Sequence variants of a minibinder against a Sphingomonas winged helix-turn-helix regulator

The surface covered by the binder ran along one helix of the target, a winged helix-turn-helix transcriptional regulator from Sphingomonas, and continued over a pair of strands and the loop between them. The binder, a 73-residue miniprotein, met this surface with two helices. All structures and effects on binding described here came from computational prediction, not from laboratory measurement.

Target sequence: MDYLVAMDGTAALPILSALAQRTRLDAYLHLRDVHPKGLSSGEIAKTLGTPANTMSSHLLILARAGLITASRDGKTVYYHAEVGMAQRLADFLSAAEAVRHS

Starting binder sequence: SEEEKQAELKALEKDLADVKKLQKKYNKYYEDFAKAASSEEVRKAIEADGAKLNTILNWQIDEYEDAIAEVKQ

Predicted starting complex, target first:
């Protein structure tokens, strides 16, 4: 039995907005690829070749949208992909396409 | 070198100032959003989201402050 809660358009918009920037999309995809491993902002910035000075703010925007989570280990903040949210978004987009075929 | 150390400190201090500025912006945003809430249930949800985000912001600030202290040693 599928226990996933359906997403509506109101819930989808903030998630789409968070992904509608190249650095944030790339950061999210990288975190998804290494899931369940977490990465620091410095590690993500280095991998993407992006200036570190804006990475923390990009990660915060992704976290606000529920696309990633954060944890703290000692002095370092680690970020992790929230993989359930991507599936919910995918289901929402697919449902909109399916309506057109009825 | 001392030049490299001072450049690193300047970049870290700028990053710290930027995160603090962002913290003030989000705290103000969530405060205003909560005041406009249509119900107490909506208000509490907004405040919970703001508190969760503020926790991450505090962790980012601590991280920059620790890095600055480490470079100054």
């Amino acid at each position: 039995m599928d226990y996933l809660v359906a997403m509506d358009g109101t819930a989808a918009l903030p998630i789409l907005s968070a992904l509608a920037q190249r650095t944030r999309l790339d950061a999210y995809l990288h975190l998804r690829d290494v899931h369940p491993k977490g990465l620091s902002s410095g590690e993500i910035a280095k991998t993407l070749g992006t200036p570190a000075n804006t990475m923390s703010s990009h990660l915060l925007i992704l976290a606000r949208a529920g696309l990633i989570t954060a944890s703290r280990d000692g002095k370092t903040v680690y970020y992790h992909a929230e993989v359930g949210m991507a599936q919910r978004l995918a289901d929402f987009l697919s449902a909109a396409e399916a309506v057109r075929h009825s | 070198s001392e030049e490299e150390k001072q450049a690193e400190l300047k970049a870290l201090e700028k990053d710290l100032a930027d995160v603090k500025k962002l913290q003030k912006k989000y705290n103000k945003y969530y405060e205003d959003f909560a005041k406009a809430a249509s119900s107490e249930e909506v208000r509490k949800a907004i405040e919970a989201d703001g508190a969760k985000l503020n926790t991450i912001l505090n962790w980012q600030i601590d991280e920059y402050e620790d890095a600055i202290a480490e470079v100054k040693q």

At the outset, binder helix 1 lay along the target helix from N53 to R64, while helix 2 reached both that helix and the strands carrying R72, V77 and Y79. Each round applied mutations to the template, meaning the best design up to that point, and was judged against it.

In round 1, Y30F was predicted to weaken the interaction with the target. Binder Y30, in helix 1, had formed a hydrogen bond with target R64, whereas phenylalanine, lacking the hydroxyl, made no lasting contact. The hydrogen bond from binder Y64 to target S56 also disappeared. These losses probably explained the decline, and the starting design remained the template.

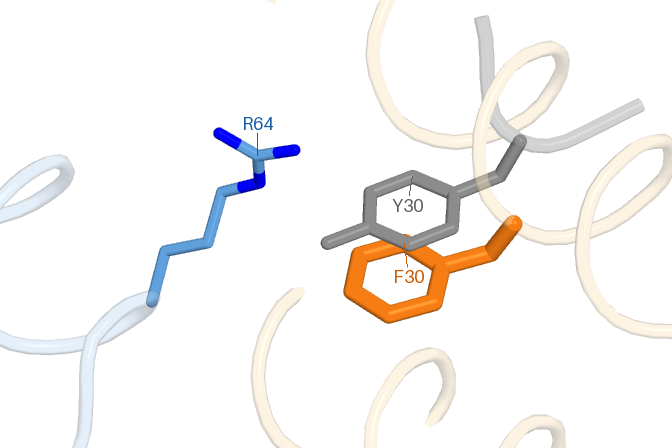
Y30F beside target R64, with the old side chain in gray, the new one in orange and the target in blue. Each close-up shows one of several predicted models, with close polar atoms joined by dashes; the description keeps to bonds found in a majority of the models.

Following D15L+Y30Q in round 2, the complex showed severely impaired predicted binding. These helix 1 positions had met opposite ends of the target helix, binder D15 resting against target N53 and binder Y30 bonding to target R64. The variant could not be placed reliably, so the damage could not be traced to either mutation, and both were dropped.

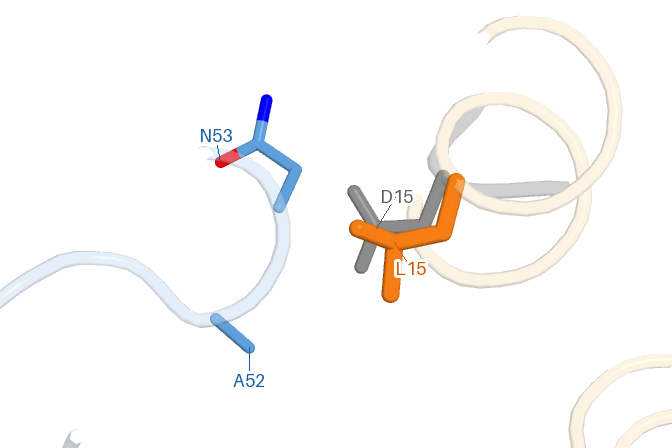
D15L with target A52 and N53.

The binder bearing L53E+E63D, in round 3, fell far short of the template in predicted binding. In helix 2, L53 had lain against target L60 and R64, while E63 had touched target V77 and hydrogen-bonded to its backbone. No dependable binding arrangement emerged, and the pair was discarded. A charge beside a target leucine, or an acid too short to reach the backbone, could each have been responsible.

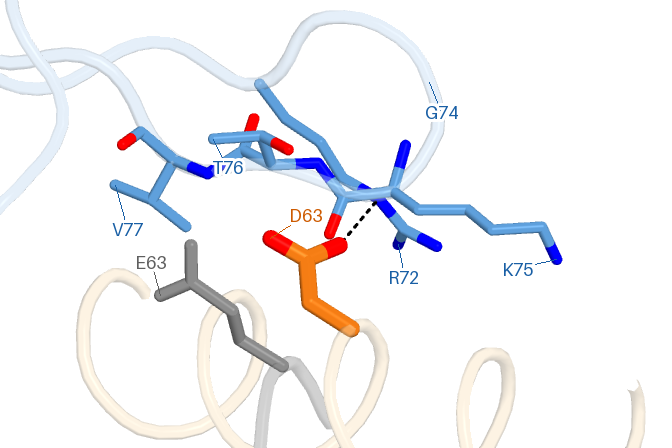
E63D with target R72, K75, T76 and V77.

Given Y29E in round 4, predicted binding rose sharply. The tyrosine in binder helix 1 had only grazed target R64, but glutamate formed a salt bridge with it. Pairing that arginine with an opposite charge was the likely source of the gain, and this variant became the template.

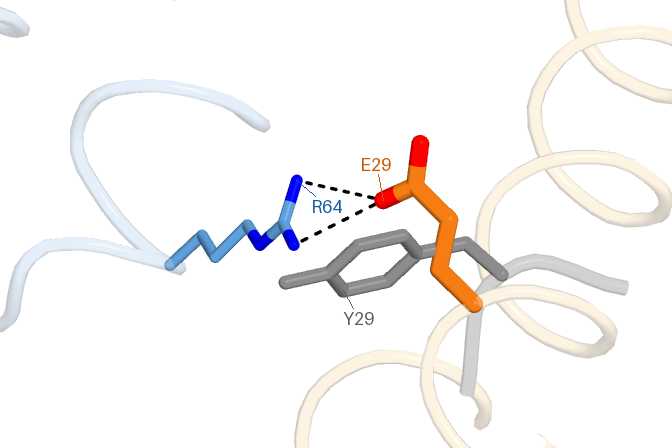
Y29E beside target R64.

In round 5, with Y30F+Q60L, the modelled interaction suffered badly. Binder Y30 made only glancing contact with target R64 in this template, but Q60, in helix 2, sat against target S56 and hydrogen-bonded to both its backbone and target Y79. Leucine could supply neither bond, a plausible cause, although the two mutations were not separated and the variant's position on the target was uncertain. Neither was kept.

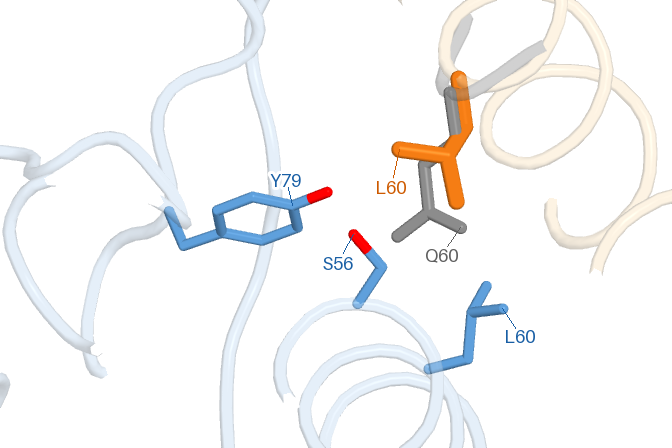
Q60L, overlaid on the template's pose, with target S56, L60 and Y79.

After D15G+Y64F in round 6, the complex showed improved predicted binding. Glycine in helix 1 gave up most of the aspartate's contact with target N53. In helix 2, F64 traded the tyrosine's hydrogen bond to target S56 for packing against target N53 and S56, and binder L53 gained contact with target A63. The helices may have settled more snugly, but neither mutation could be credited alone. Both joined the template.

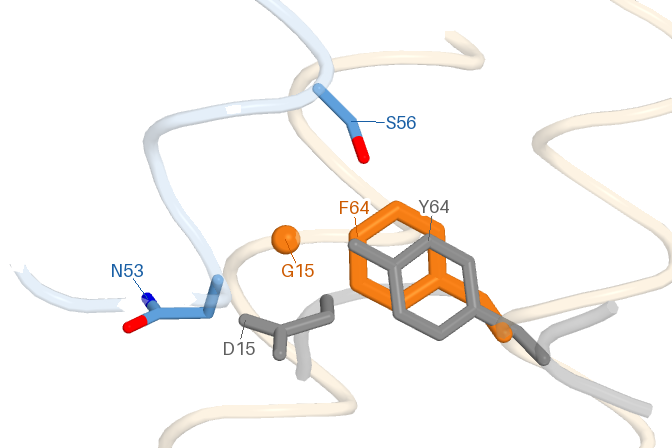
Y64F and D15G with target N53 and S56.

In round 7, the binder carrying Y26S was predicted to underperform the template. The ring of Y26, in helix 1, had covered target L60 and R64, whereas serine scarcely reached R64 and left L60 altogether. A small polar side chain apparently could not replace that broad packing surface, so tyrosine stayed.

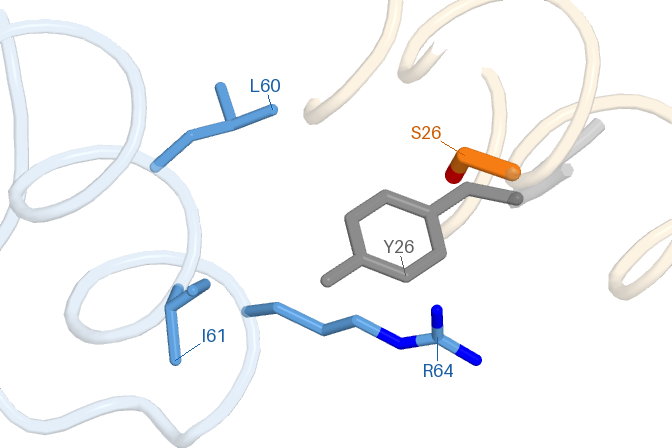
Y26S with target L60, I61 and R64.

With L57A in round 8, computed binding rose. Alanine in helix 2 still packed against target L60, as leucine had. Elsewhere, binder V19 gained contact with target S56 and binder L22 with target I61, while binder E63 lost contact with target T76. The smaller side chain may have let helix 1 approach more closely. L57A was carried forward alongside Y29E, D15G and Y64F.

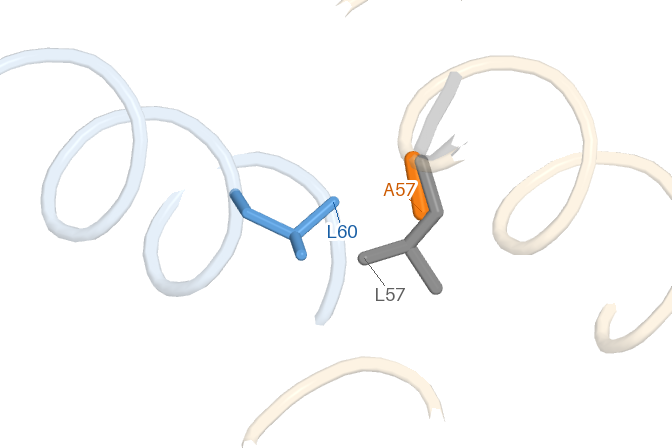
L57A beside target L60.

In round 9, A11G+E13R left the predicted interaction essentially unaffected. Glycine in helix 1 lost the alanine's packing against target N53 but kept the backbone hydrogen bond to it, which required no side chain. Binder position 13 had no consistent target contact with either charge. The template stayed as it was.

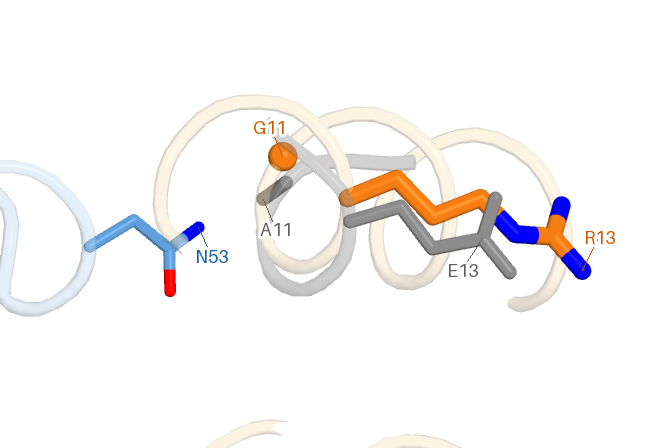
A11G and E13R with target N53.

Following A11S+D18E in round 10, the complex showed little change in predicted binding. Binder S11 hydrogen-bonded to target N53, and the longer E18 formed a hydrogen bond with target S57, which aspartate had hardly reached. Binder V19 also met target S57. The polar contacts on helix 1 may only have replaced bonds to water, and the pair was not adopted.

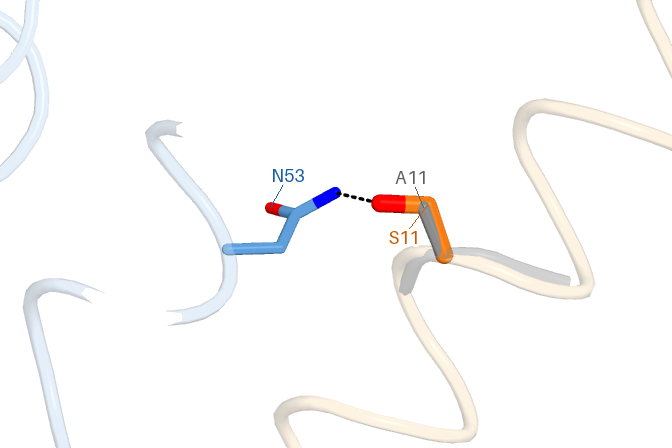
A11S beside target N53.

The binder bearing A11F, in round 11, was predicted to perform like the template. Phenylalanine preserved the backbone hydrogen bond to target N53 and spread its ring over target P51, A52 and N53. The contacts did not explain why this added packing brought no benefit, and alanine was retained.

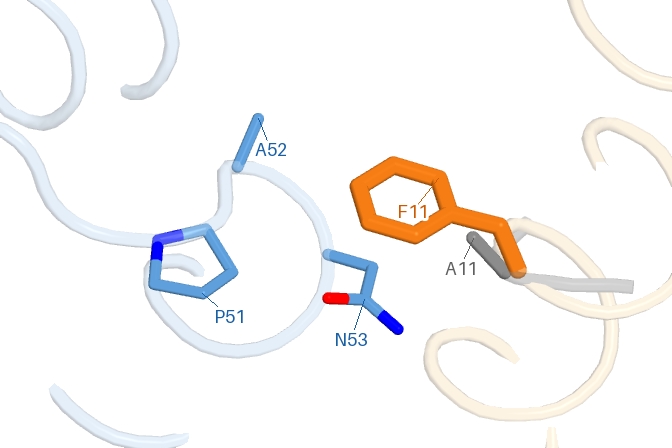
A11F with target P51, A52 and N53.

Given W59T+Q60I in round 12, predicted binding dropped steeply. Binder W59, in helix 2, had spanned target A70, S71, R72 and V77 on the strands, but threonine reached only R72 and V77. Isoleucine lost the glutamine's hydrogen bonds and merely brushed target S56, L60 and Y79. Binder Y26 and I56 also came away from target L60. The combined loss of packing and polar bonds probably loosened the interface, and the pair was rejected.

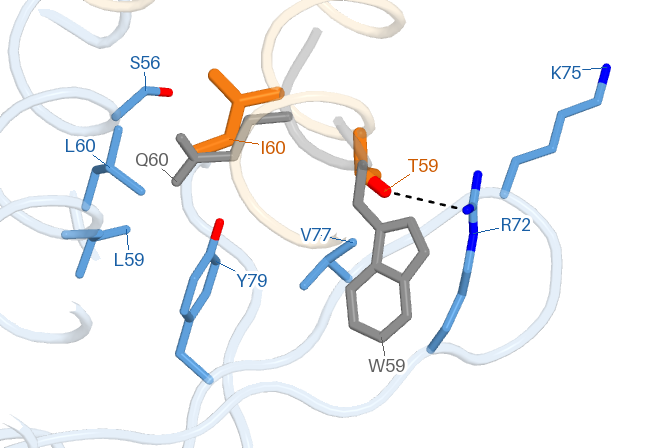
W59T and Q60I with target S56, L60, R72, V77 and Y79.

In round 13, the interaction between the target and the D66T variant was predicted to be about the same. Aspartate and threonine, late in binder helix 2, both only skimmed K75 in the target loop. The negative charge therefore seemed to contribute little, and the template was unchanged.

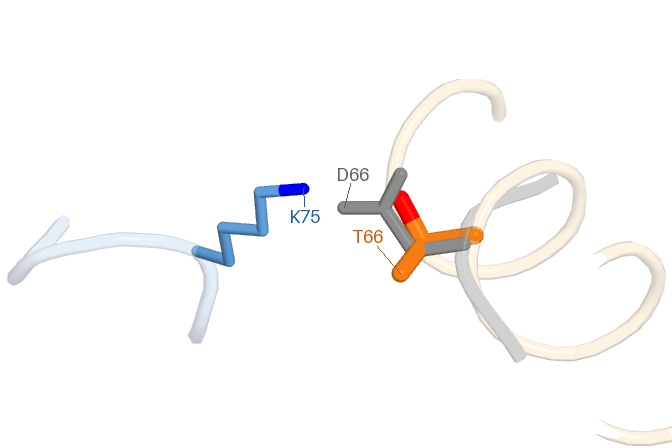
D66T beside target K75.

After A11G alone in round 14, the complex showed essentially unchanged computed binding. As in round 9, the backbone hydrogen bond to target N53 survived while the packing went, suggesting that the alanine's methyl group was dispensable. The mutation was not taken forward.

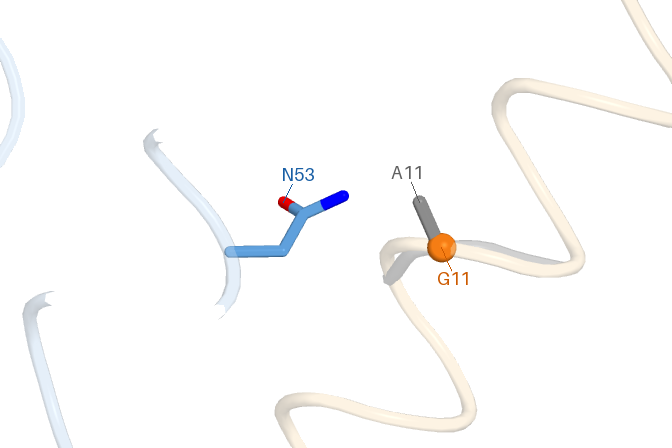
A11G beside target N53.

In round 15, the binder with E63V roughly matched the template in predicted binding. Valine lost the hydrogen bond to the backbone of target V77 and kept only faint contact with target K75 and V77. That bond thus appeared unnecessary, which cast suspicion on L53E in round 3, although aspartate at binder position 63 was never tested alone. The template kept E63.

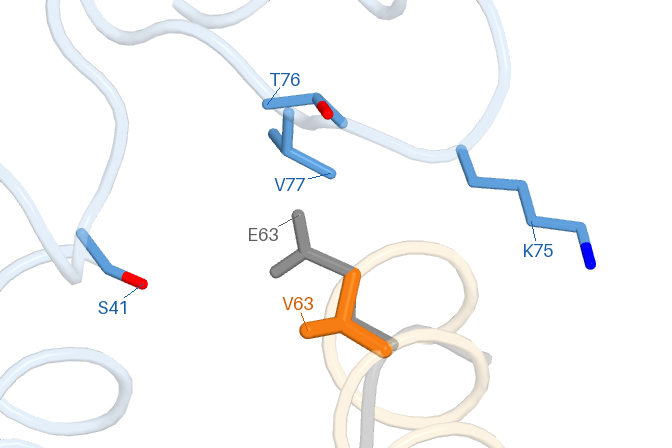
E63V with target S41, K75, T76 and V77.

With E29Y+Q60M in round 16, expected binding fell sharply. Restoring tyrosine removed the charge that had paired with target R64, and methionine lacked the amide that had bonded to target S56 and Y79. No trustworthy pose remained, and the variant was set aside. Reversing the large gain of round 4 might have been enough on its own, so the cost of Q60M stayed unknown.

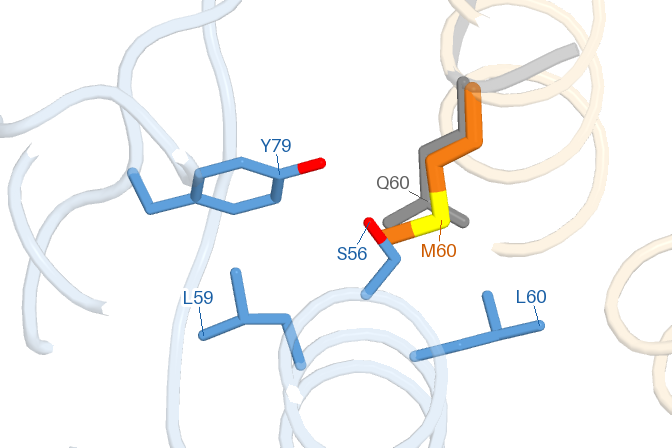
Q60M with target S56, L59, L60 and Y79.

In round 17, the predicted interaction between the target and the W59K variant suffered greatly. Tryptophan had laid a broad ring across the target strands, and with lysine the binder could not be positioned with confidence. A thin, flexible side chain presumably covered that surface poorly, and its positive charge may have been unwelcome near target R72. W59 was retained.

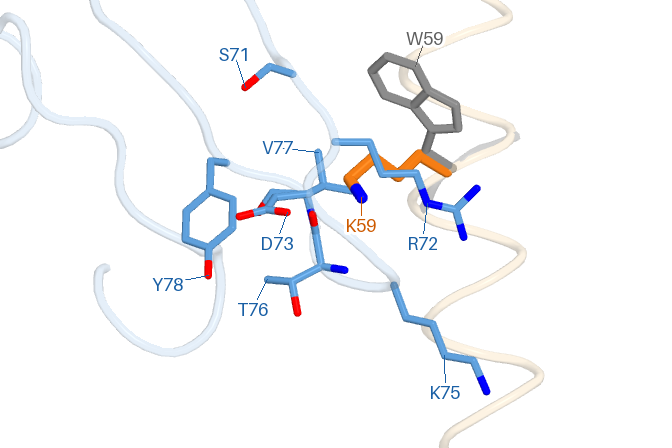
W59K, overlaid on the template's pose, with target S71, R72, K75 and V77.

Following L53M in round 18, the complex showed much the same predicted binding. Methionine lay against target L60, A63 and R64 just as leucine had, suggesting that another hydrophobic side chain of similar size could serve. New contacts from binder V19 to target S57 and binder Q60 to target L60 brought no clear advantage, and leucine stayed.

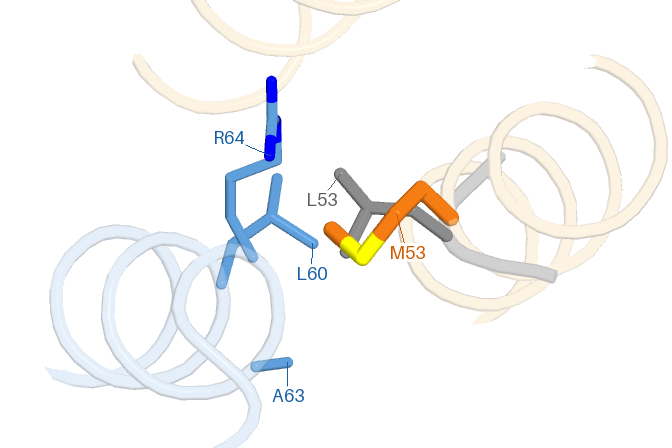
L53M with target L60, A63 and R64.

The binder bearing L12F, in round 19, was predicted to bind about as well as the template. Both side chains, early in helix 1, made only marginal contact with target N53, which probably explained the tolerance. A contact appeared between binder A45 and target Y3 without evident benefit, and the mutation was not kept.

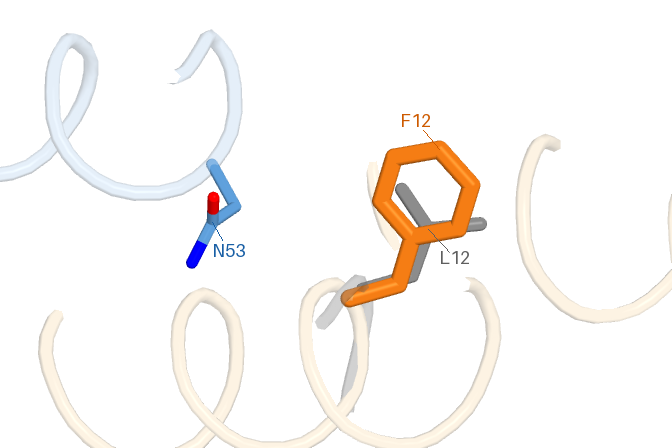
L12F beside target N53.

The best design overall was the round 8 template, D15G+Y29E+L57A+Y64F. Its interface was modelled with confidence, and its predicted binding was far better than that of the starting design.

Final binder sequence: SEEEKQAELKALEKGLADVKKLQKKYNKEYEDFAKAASSEEVRKAIEADGAKLNTIANWQIDEFEDAIAEVKQ

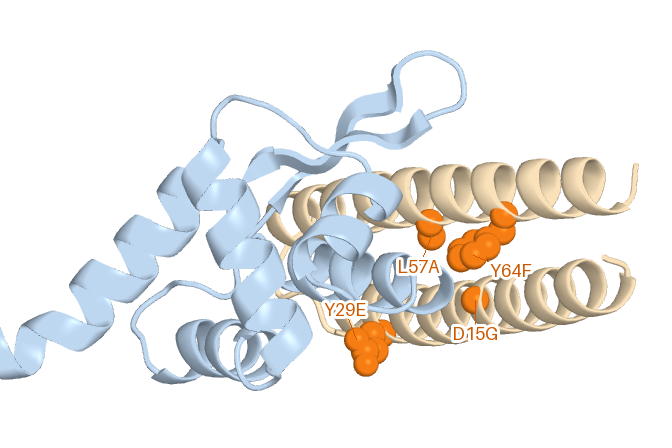
The whole final complex, with the target in pale blue, the binder in pale orange and the side chains that differ from the start as orange spheres.

Against this target, the predictions favored a glutamate at binder position 29 to pair with target R64, a tryptophan at 59 to cover the strands, and a large ring at 26 over target L60 and R64. Around target L60 they favored close hydrophobic packing, supplied by binder L22, I56, leucine or methionine at 53, and alanine in preference to leucine at 57. Glutamine at binder position 60, bonded to target S56 and Y79, also appeared important: every variant lacking it fared far worse, though each carried a second mutation. Tyrosine was preferred to phenylalanine at binder position 30 in the starting design, and G15 and F64 were favored as a pair. Binder D62 formed a salt bridge with target R72 but was never varied.

The predictions argued against shrinking binder Y26, putting lysine in place of W59 or giving up the charge of E29, and, less directly, against a hydrophobic residue at 60 or an acid at 53. Changes at binder positions 11, 12, 13, 18 and 66, and valine at 63, made little difference to predicted binding, even where they added contacts.